User: What surface of SlyA, a transcriptional regulator from Luteimicrobium, does this 69-residue minibinder cover?

Target: MTTTSASDACRRVDLGQSLGILLRRWHDAVDLALAGIPHGPRGFQVLGAVVHDAPPTQAALAESLGIDRTVMTYLLDDLVAEGLVERREAEHDRRARRVVATASGRAALRRFEDAVRVAEQSVLCGLDDDERELLQRLVRRSAHASASSPT

Starting binder: ESILARMARAVSRVVQYLFVDDATAVGLWLYLDRRGEDPEDYSNDELREIIEENPDELEEIYEEYAAEQ

Co-folded model of the target and the binder:
């Protein structure tokens, strides 16, 4: 089949289409890497925020991640059931709850972070190490530009 | 109680695969639930079409839900 050449196809592929292709590949690879955590990438995001950001309350955690408060409650129930996090009273407010990671949760987070890193490298397999690191840095910077700017 | 737990898990999937915010995903789940349907019965492309075709209704549904909390 003598269709449009690869160079012609490249000139018509825009950023959005390329990001979409990479996003689907990322989802497939990361789903596999995160099969062992409730809610998959979402549960991984929450566990990471608990460990790395130490949110003062469950409500602050939900707000910081943009997660509906009811959804967060049940997501955390599943993480508690897996022994990854616990709820405790917030400092000086017995009616507020905060979420802390267990030793098992911290260890699991490290394993999931490693698995995700490997999965993400496979998505970007056409790039060498320096190119992959640069791309990840540029994408992260672009995605967070307005988050670092707002008042 | 258990319906909200099912919603939470379904919403997690929708947010992950469609990269929408929680308000949109909750609104979508409630929209389908009112019709006796489940997001698991739809492809991601079909769910995206529902979102794109009904943005005001999904927002209204979410606002009604949020006001009841």
């Amino acid at each position: 089949m003598t269709t449009t050449s690869a160079s012609d196809a490249c000139r018509r592929v825009d950023l959005g289409q390329s990001l979409g292709i990479l996003l689907r590949r990322w989802h497939d690879a990361v789903d596999l890497a995160l099969a062992g955590i409730p809610h998959g990438p979402r549960g991984f995001q929450v566990l990471g925020a608990v460990v790395h950001d130490a949110p003062p309350t469950q409500a602050a955690l939900a707000e910081s991640l943009g997660i509906d408060r009811t959804v967060m409650t049940y997501l955390l129930d599943d993480l508690v059931a897996e022994g990854l996090v616990e709820r405790r009273e917030a400092e000086h407010d017995r009616r507020a709850r905060r979420v802390v990671a267990t030793a098992s949760g911290r260890a699991a987070l490290r394993r999931f972070e490693d698995a995700v890193r490997v999965a993400e490298q496979s998505v970007l397999c056409g790039l060498d190490d320096d190119e992959r690191e640069l791309l990840q840095r540029l994408v992260r910077r672009s995605a967070h530009a307005s988050a670092s700017s707002p008042t | 109680e258990s319906i909200l737990a099912r919603m939470a898990r379904a919403v997690s999937r929708v947010v992950q695969y469609l990269f929408v915010d929680d308000a949109t995903a909750v609104g979508l789940w409630l929209y389908l639930d009112r019709r006796g349907e489940d997001p698991e019965d739809y492809s991601n492309d079909e769910l995206r079409e529902i979102i794109e075709e009904n943005p005001d209704e999904l927002e209204e549904i979410y606002e009604e839900y949020a006001a009841e909390q």

Reply: The binder's first helix lies across target H27, D31, H39, P41, R42, V71, Y74 and D78. Its second and fourth helices meet the target around I67, D68 and T70. All structures and binding effects here are computed predictions, not experimental findings. Each mutant is compared with its parent, the best design up to that point.

User: Is D22L, in the binder's second helix, likely to strengthen binding?

Reply: No, it probably weakens it greatly. D22 forms a salt bridge with target R42, hydrogen-bonds to the backbone of D68 and rests against I67 and D68. Leucine can make neither polar interaction, which may be why the mutant has no reliable bound structure.

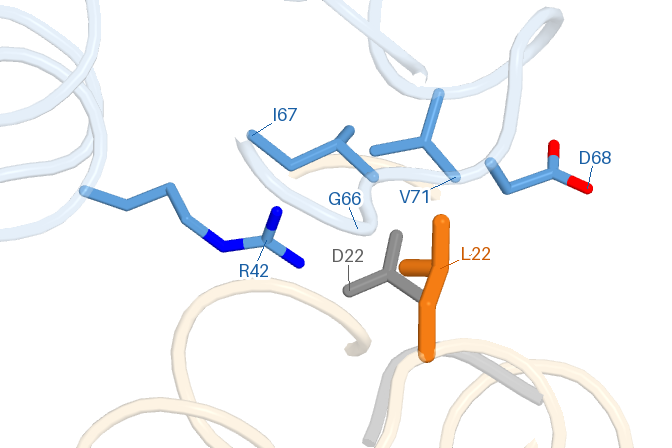
D22L overlaid on the parent's pose near target R42, I67 and D68, with the old side chain gray, the new one orange and target residues blue. Throughout, dashed lines are the polar contacts of just the one model drawn; the text goes by what most predictions agree on, which may be fewer bonds.

User: Do E1K, V11I, D22N and Q69R together reduce the binder's affinity?

Reply: Yes, predicted affinity falls sharply, and the binding geometry becomes uncertain. In the parent, E1 has no lasting contact, V11 touches target V71 and Q69 hydrogen-bonds to target T70. Asparagine keeps the shape of D22 without the charge that pairs with R42. That is a plausible cause, but the other replacements may contribute.

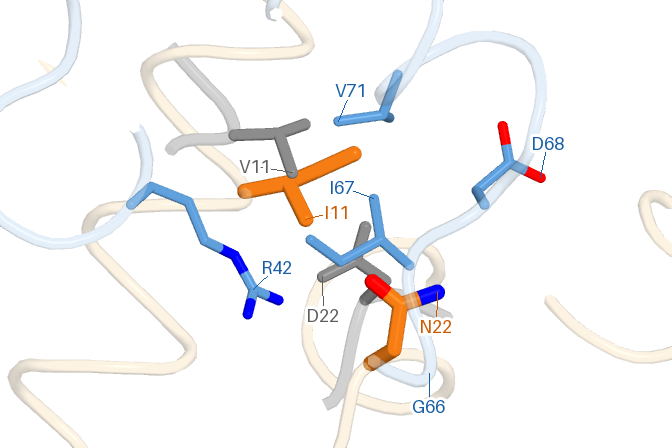
D22N and V11I with target R42, I67, D68 and V71.

User: Does A5L loosen the binder's hold?

Reply: Yes, the modelled hold is weaker. A5, in the first helix, sits against target Y74. Leucine is also nonpolar, yet the mutant cannot be placed with confidence, suggesting too little room for it.

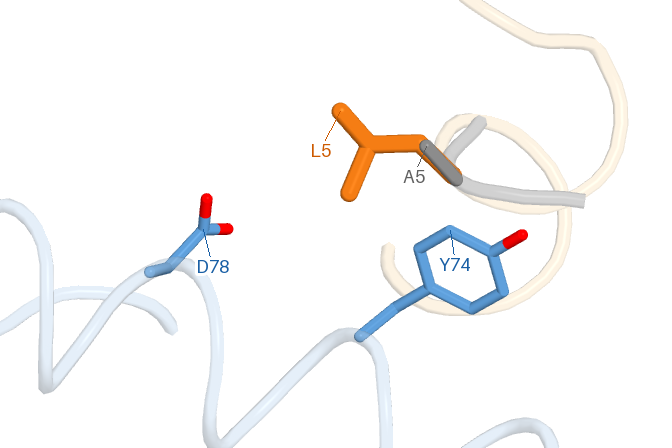
A5L with target Y74 and D78.

User: Is combining A5G, Q16E, F19Y and Y62F likely to help binding?

Reply: No, it probably weakens it. G5 only grazes target Y74. Q16 hydrogen-bonds to target D31, whereas E16 brings a negative charge close to that aspartate. F62 lacks the hydroxyl that bonds Y62 to target D68. Y19 trades packing against target L23 and H27 for a hydrogen bond to H27, and binder S12 switches its hydrogen bond from H39 to R42. Several changes look unfavorable, but their effects cannot be separated.

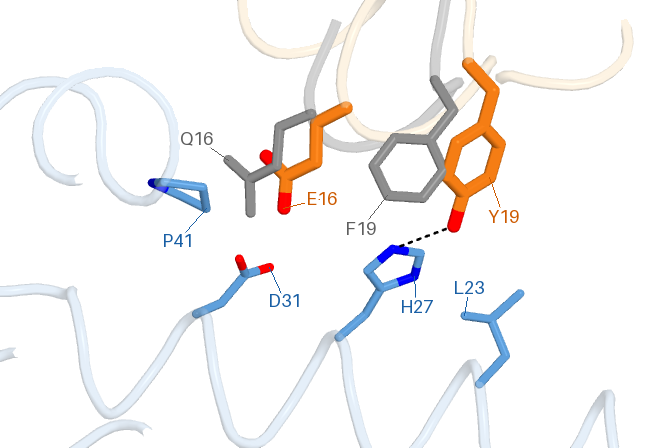
Q16E and F19Y with target L23, H27, D31 and P41.

User: Does A8L lower affinity?

Reply: Yes, a large drop is predicted. A8 faces target V71 from the first helix, and the leucine mutant has no dependable pose. The helix probably lies too close to the target here to accept a longer, branched side chain.

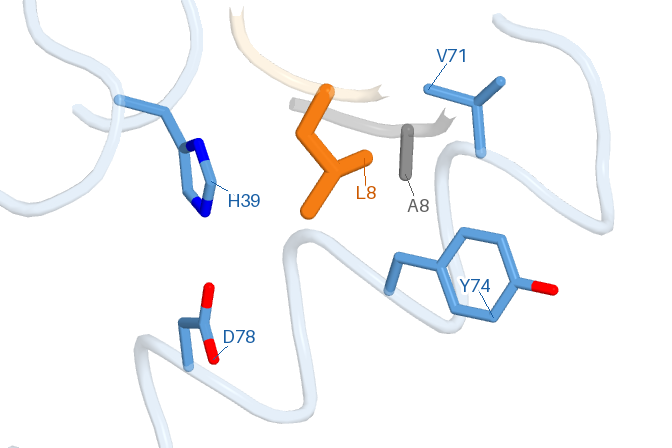
A8L with target H39, V71, Y74 and D78.

User: Does Q16W weaken the hold?

Reply: No, the predicted hold becomes firmer. Q16 touches target P41 and hydrogen-bonds to D31 and, through the backbone, to H27. Tryptophan keeps these partners and spreads against target W26, H27 and V30. Its broad ring seems to cover a largely nonpolar patch that glutamine leaves unused. This mutant becomes the parent.

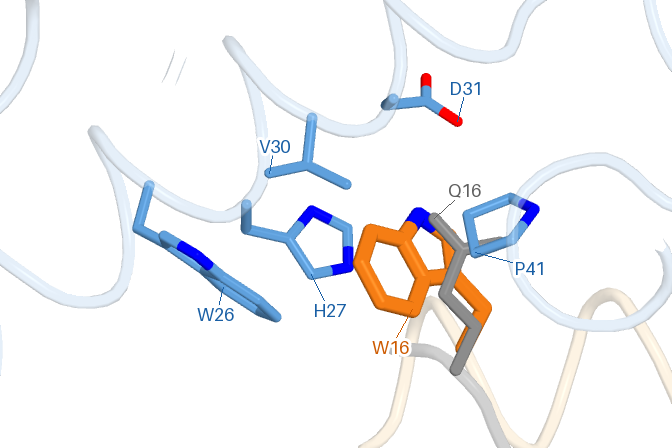
Q16W with target W26, H27, V30, D31 and P41.

User: Is R9E likely to tighten binding?

Reply: No, it probably weakens it. R9, in the first helix, leans on target H39 and forms a salt bridge with D78. Glutamate hydrogen-bonds to H39 but cannot pair with an acid. Binder V11 also loses touch with V71, and S12 loses its hydrogen bond to H39, so the charge reversal may unsettle this part of the helix.

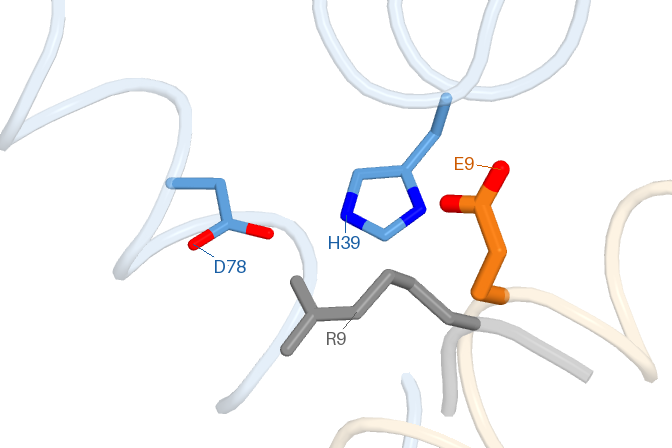
R9E with target H39 and D78.

User: Does V11F reduce affinity?

Reply: Yes, computed affinity drops steeply. V11 rests on target V71, and with phenylalanine no convincing complex emerges. As at nearby position 8, the space probably suits only a compact side chain.

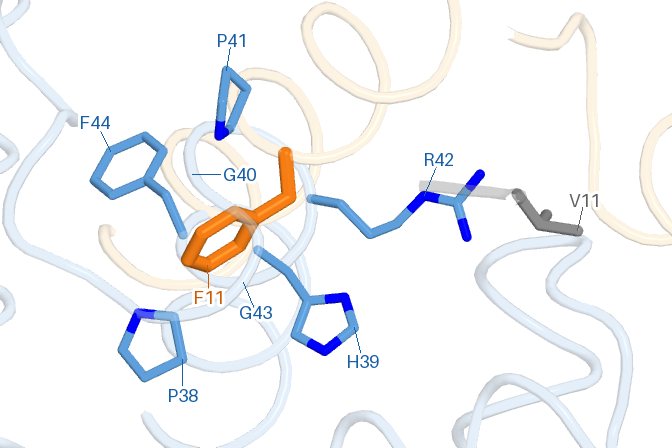
V11F overlaid on the parent's pose beside target P38 through F44.

User: Do A5E, A8Y and Y65D loosen the hold?

Reply: Yes, the hold is expected to be far weaker, with no trustworthy pose. The alanines facing target Y74 and V71 both give way to larger residues. Y65, in the fourth helix, hydrogen-bonds to target D68 and T70, and aspartate would put a like charge near D68. Crowding would fit the earlier leucine mutants, but no single replacement can be blamed.

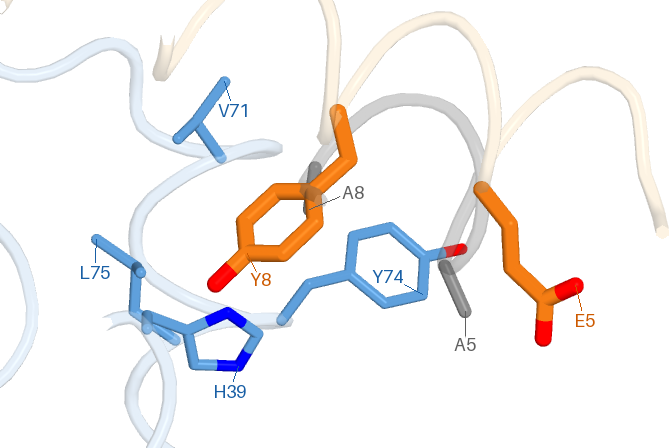
A8Y and A5E with target H39, V71, Y74 and L75.

User: Is L4F likely to strengthen binding?

Reply: Yes, likely. L4, near the start of the first helix, touches only target Y74. Phenylalanine also reaches T70, and binder S2 now settles against Y74. This end of the helix apparently has room for a flat ring that covers more surface. F4 joins W16 in the parent.

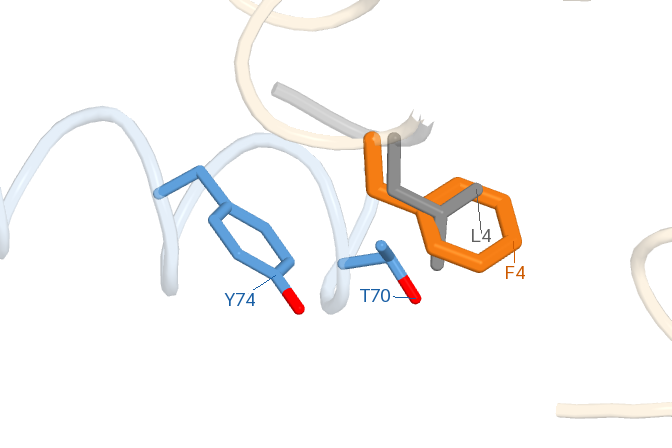
L4F with target T70 and Y74.

User: Do F19N, R34E and E40A reduce affinity?

Reply: No, they are predicted to raise it. In the loop after the first helix, N19 gives up the contact F19 has with target L23. Binder positions 34 and 40 have no steady contact before or after. Elsewhere, W16 gains a hydrogen bond to the backbone of target H27, and Y17 gains one to D28. The benefit may be indirect, and its source is unresolved. All three carry forward.

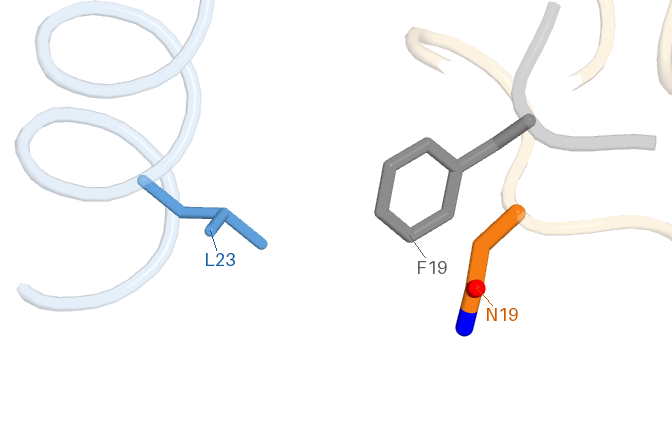
F19N with target L23.

User: Does the reversion W16Q weaken the hold?

Reply: Yes, the modelled hold is much weaker. Glutamine touches target P41 and hydrogen-bonds to D31, but loses the ring's contacts with W26, H27 and V30. Neighboring binder Y17 also loses its packing against H27 and D31 and its bond to D28. Tryptophan thus seems to support its neighbor as well as covering the patch.

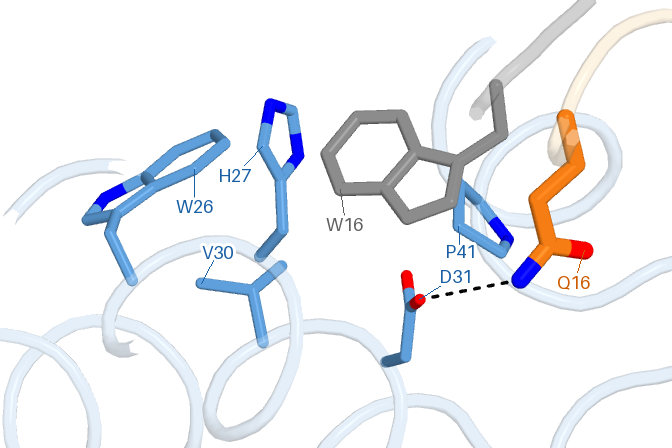
W16Q with target W26, H27, V30, D31 and P41.

User: Are I3K, S12A, P39M and N44L likely to strengthen binding?

Reply: Yes, likely. Only position 12 is in steady contact with the target, where alanine stays against R42 but gives up serine's packing and hydrogen bond with H39. Binder S2 gains a hydrogen bond to target Y74. These contacts do not clearly explain the gain, though they suggest the serine hydroxyl is dispensable. All four enter the parent.

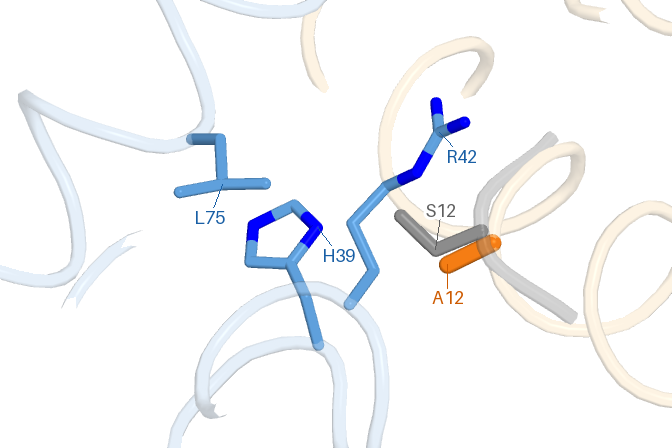
S12A with target H39, R42 and L75.

User: Do V15S, W16Q and E59R reduce affinity?

Reply: Yes, the predicted loss is large. S15 replaces valine's packing against target R42 with a hydrogen bond, Q16 keeps only P41, and position 59 stays out of contact. Binder Y17 shifts its bond from D28 to D31, R9 loses its salt bridge to D78, and S2 no longer leans on Y74. W16Q is very damaging alone in the earlier parent, so this says little about the other replacements.

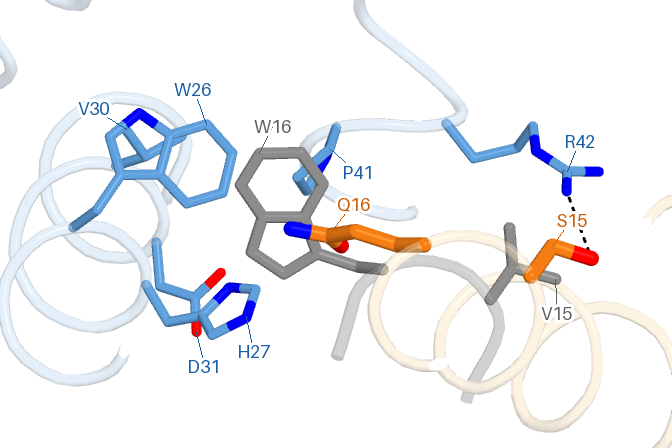
W16Q and V15S with target W26, H27, V30, D31, P41 and R42.

User: Does V26R loosen the hold?

Reply: Yes, the computed hold is greatly reduced. Binder V26, in the second helix, sits against target D68. Arginine might seem a natural partner for that acid, but the mutant has no reliable pose. Its length may crowd a spot where binder D22, Y62 and Y65 already meet D68.

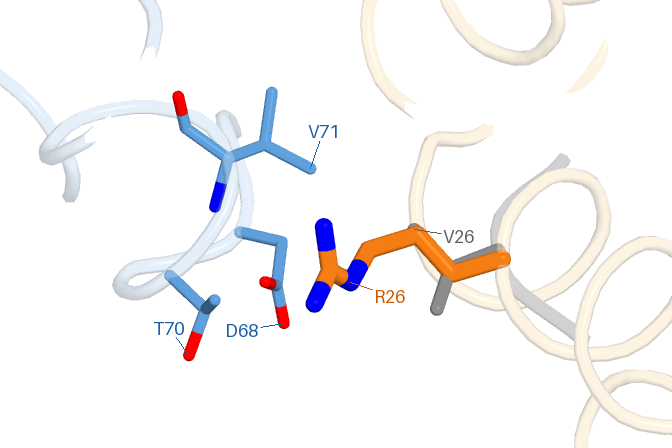
V26R overlaid on the parent's pose near target D68, T70 and V71.

User: Is D22T likely to improve binding?

Reply: No, it probably weakens it severely, and the pose is uncertain. Threonine can hydrogen-bond, but cannot replace the salt bridge to target R42. Leucine, asparagine and threonine all lack aspartate's charge and all appear in much poorer mutants, which points to that charge as the important feature.

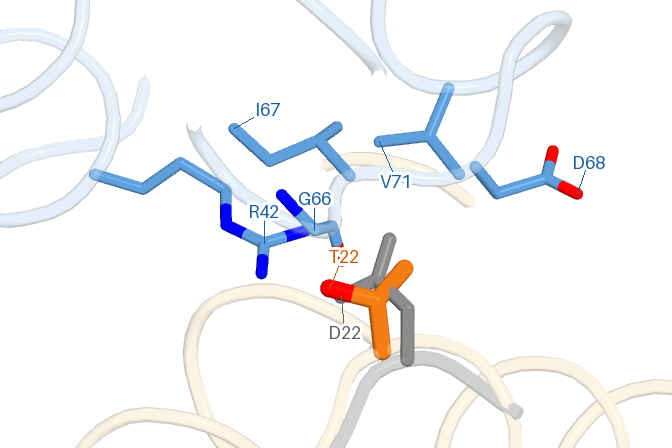
D22T overlaid on the parent's pose near target R42, I67 and D68.

User: Which design comes out best overall?

Reply: The one carrying I3K, L4F, S12A, Q16W, F19N, R34E, P39M, E40A and N44L. It is predicted to bind far better than the starting design, with a confidently modelled interface.

Final binder: ESKFARMARAVARVVWYLNVDDATAVGLWLYLDERGEDMADYSLDELREIIEENPDELEEIYEEYAAEQ

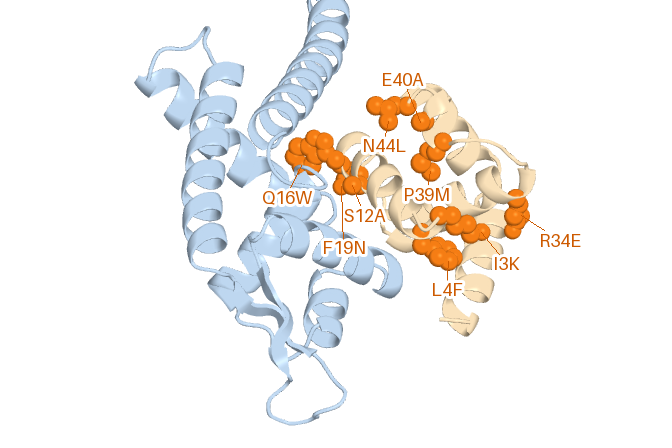
The final complex, with the target pale blue, the binder pale orange and side chains that differ from the start as orange spheres.

User: What does this target want from a binder?

Reply: The predictions favor large aromatic residues near both ends of the first helix: F4 against target T70 and Y74, and W16 across W26, H27, V30 and P41. Between them, they favor compact A5, A8 and V11 facing Y74 and V71. They also favor complementary charges, with binder R9 paired to target D78 and especially D22 paired to R42.

The best design also keeps A12 and V15 against target R42, Y17 bonded to D28, and Y62, Y65 and Q69 bonded around D68 and T70, although none of these is tested alone. The predictions argue against extra bulk at binder positions 5, 8 and 11, arginine at 26, reversing the charge at 9, removing it at 22, and giving up the tryptophan at 16.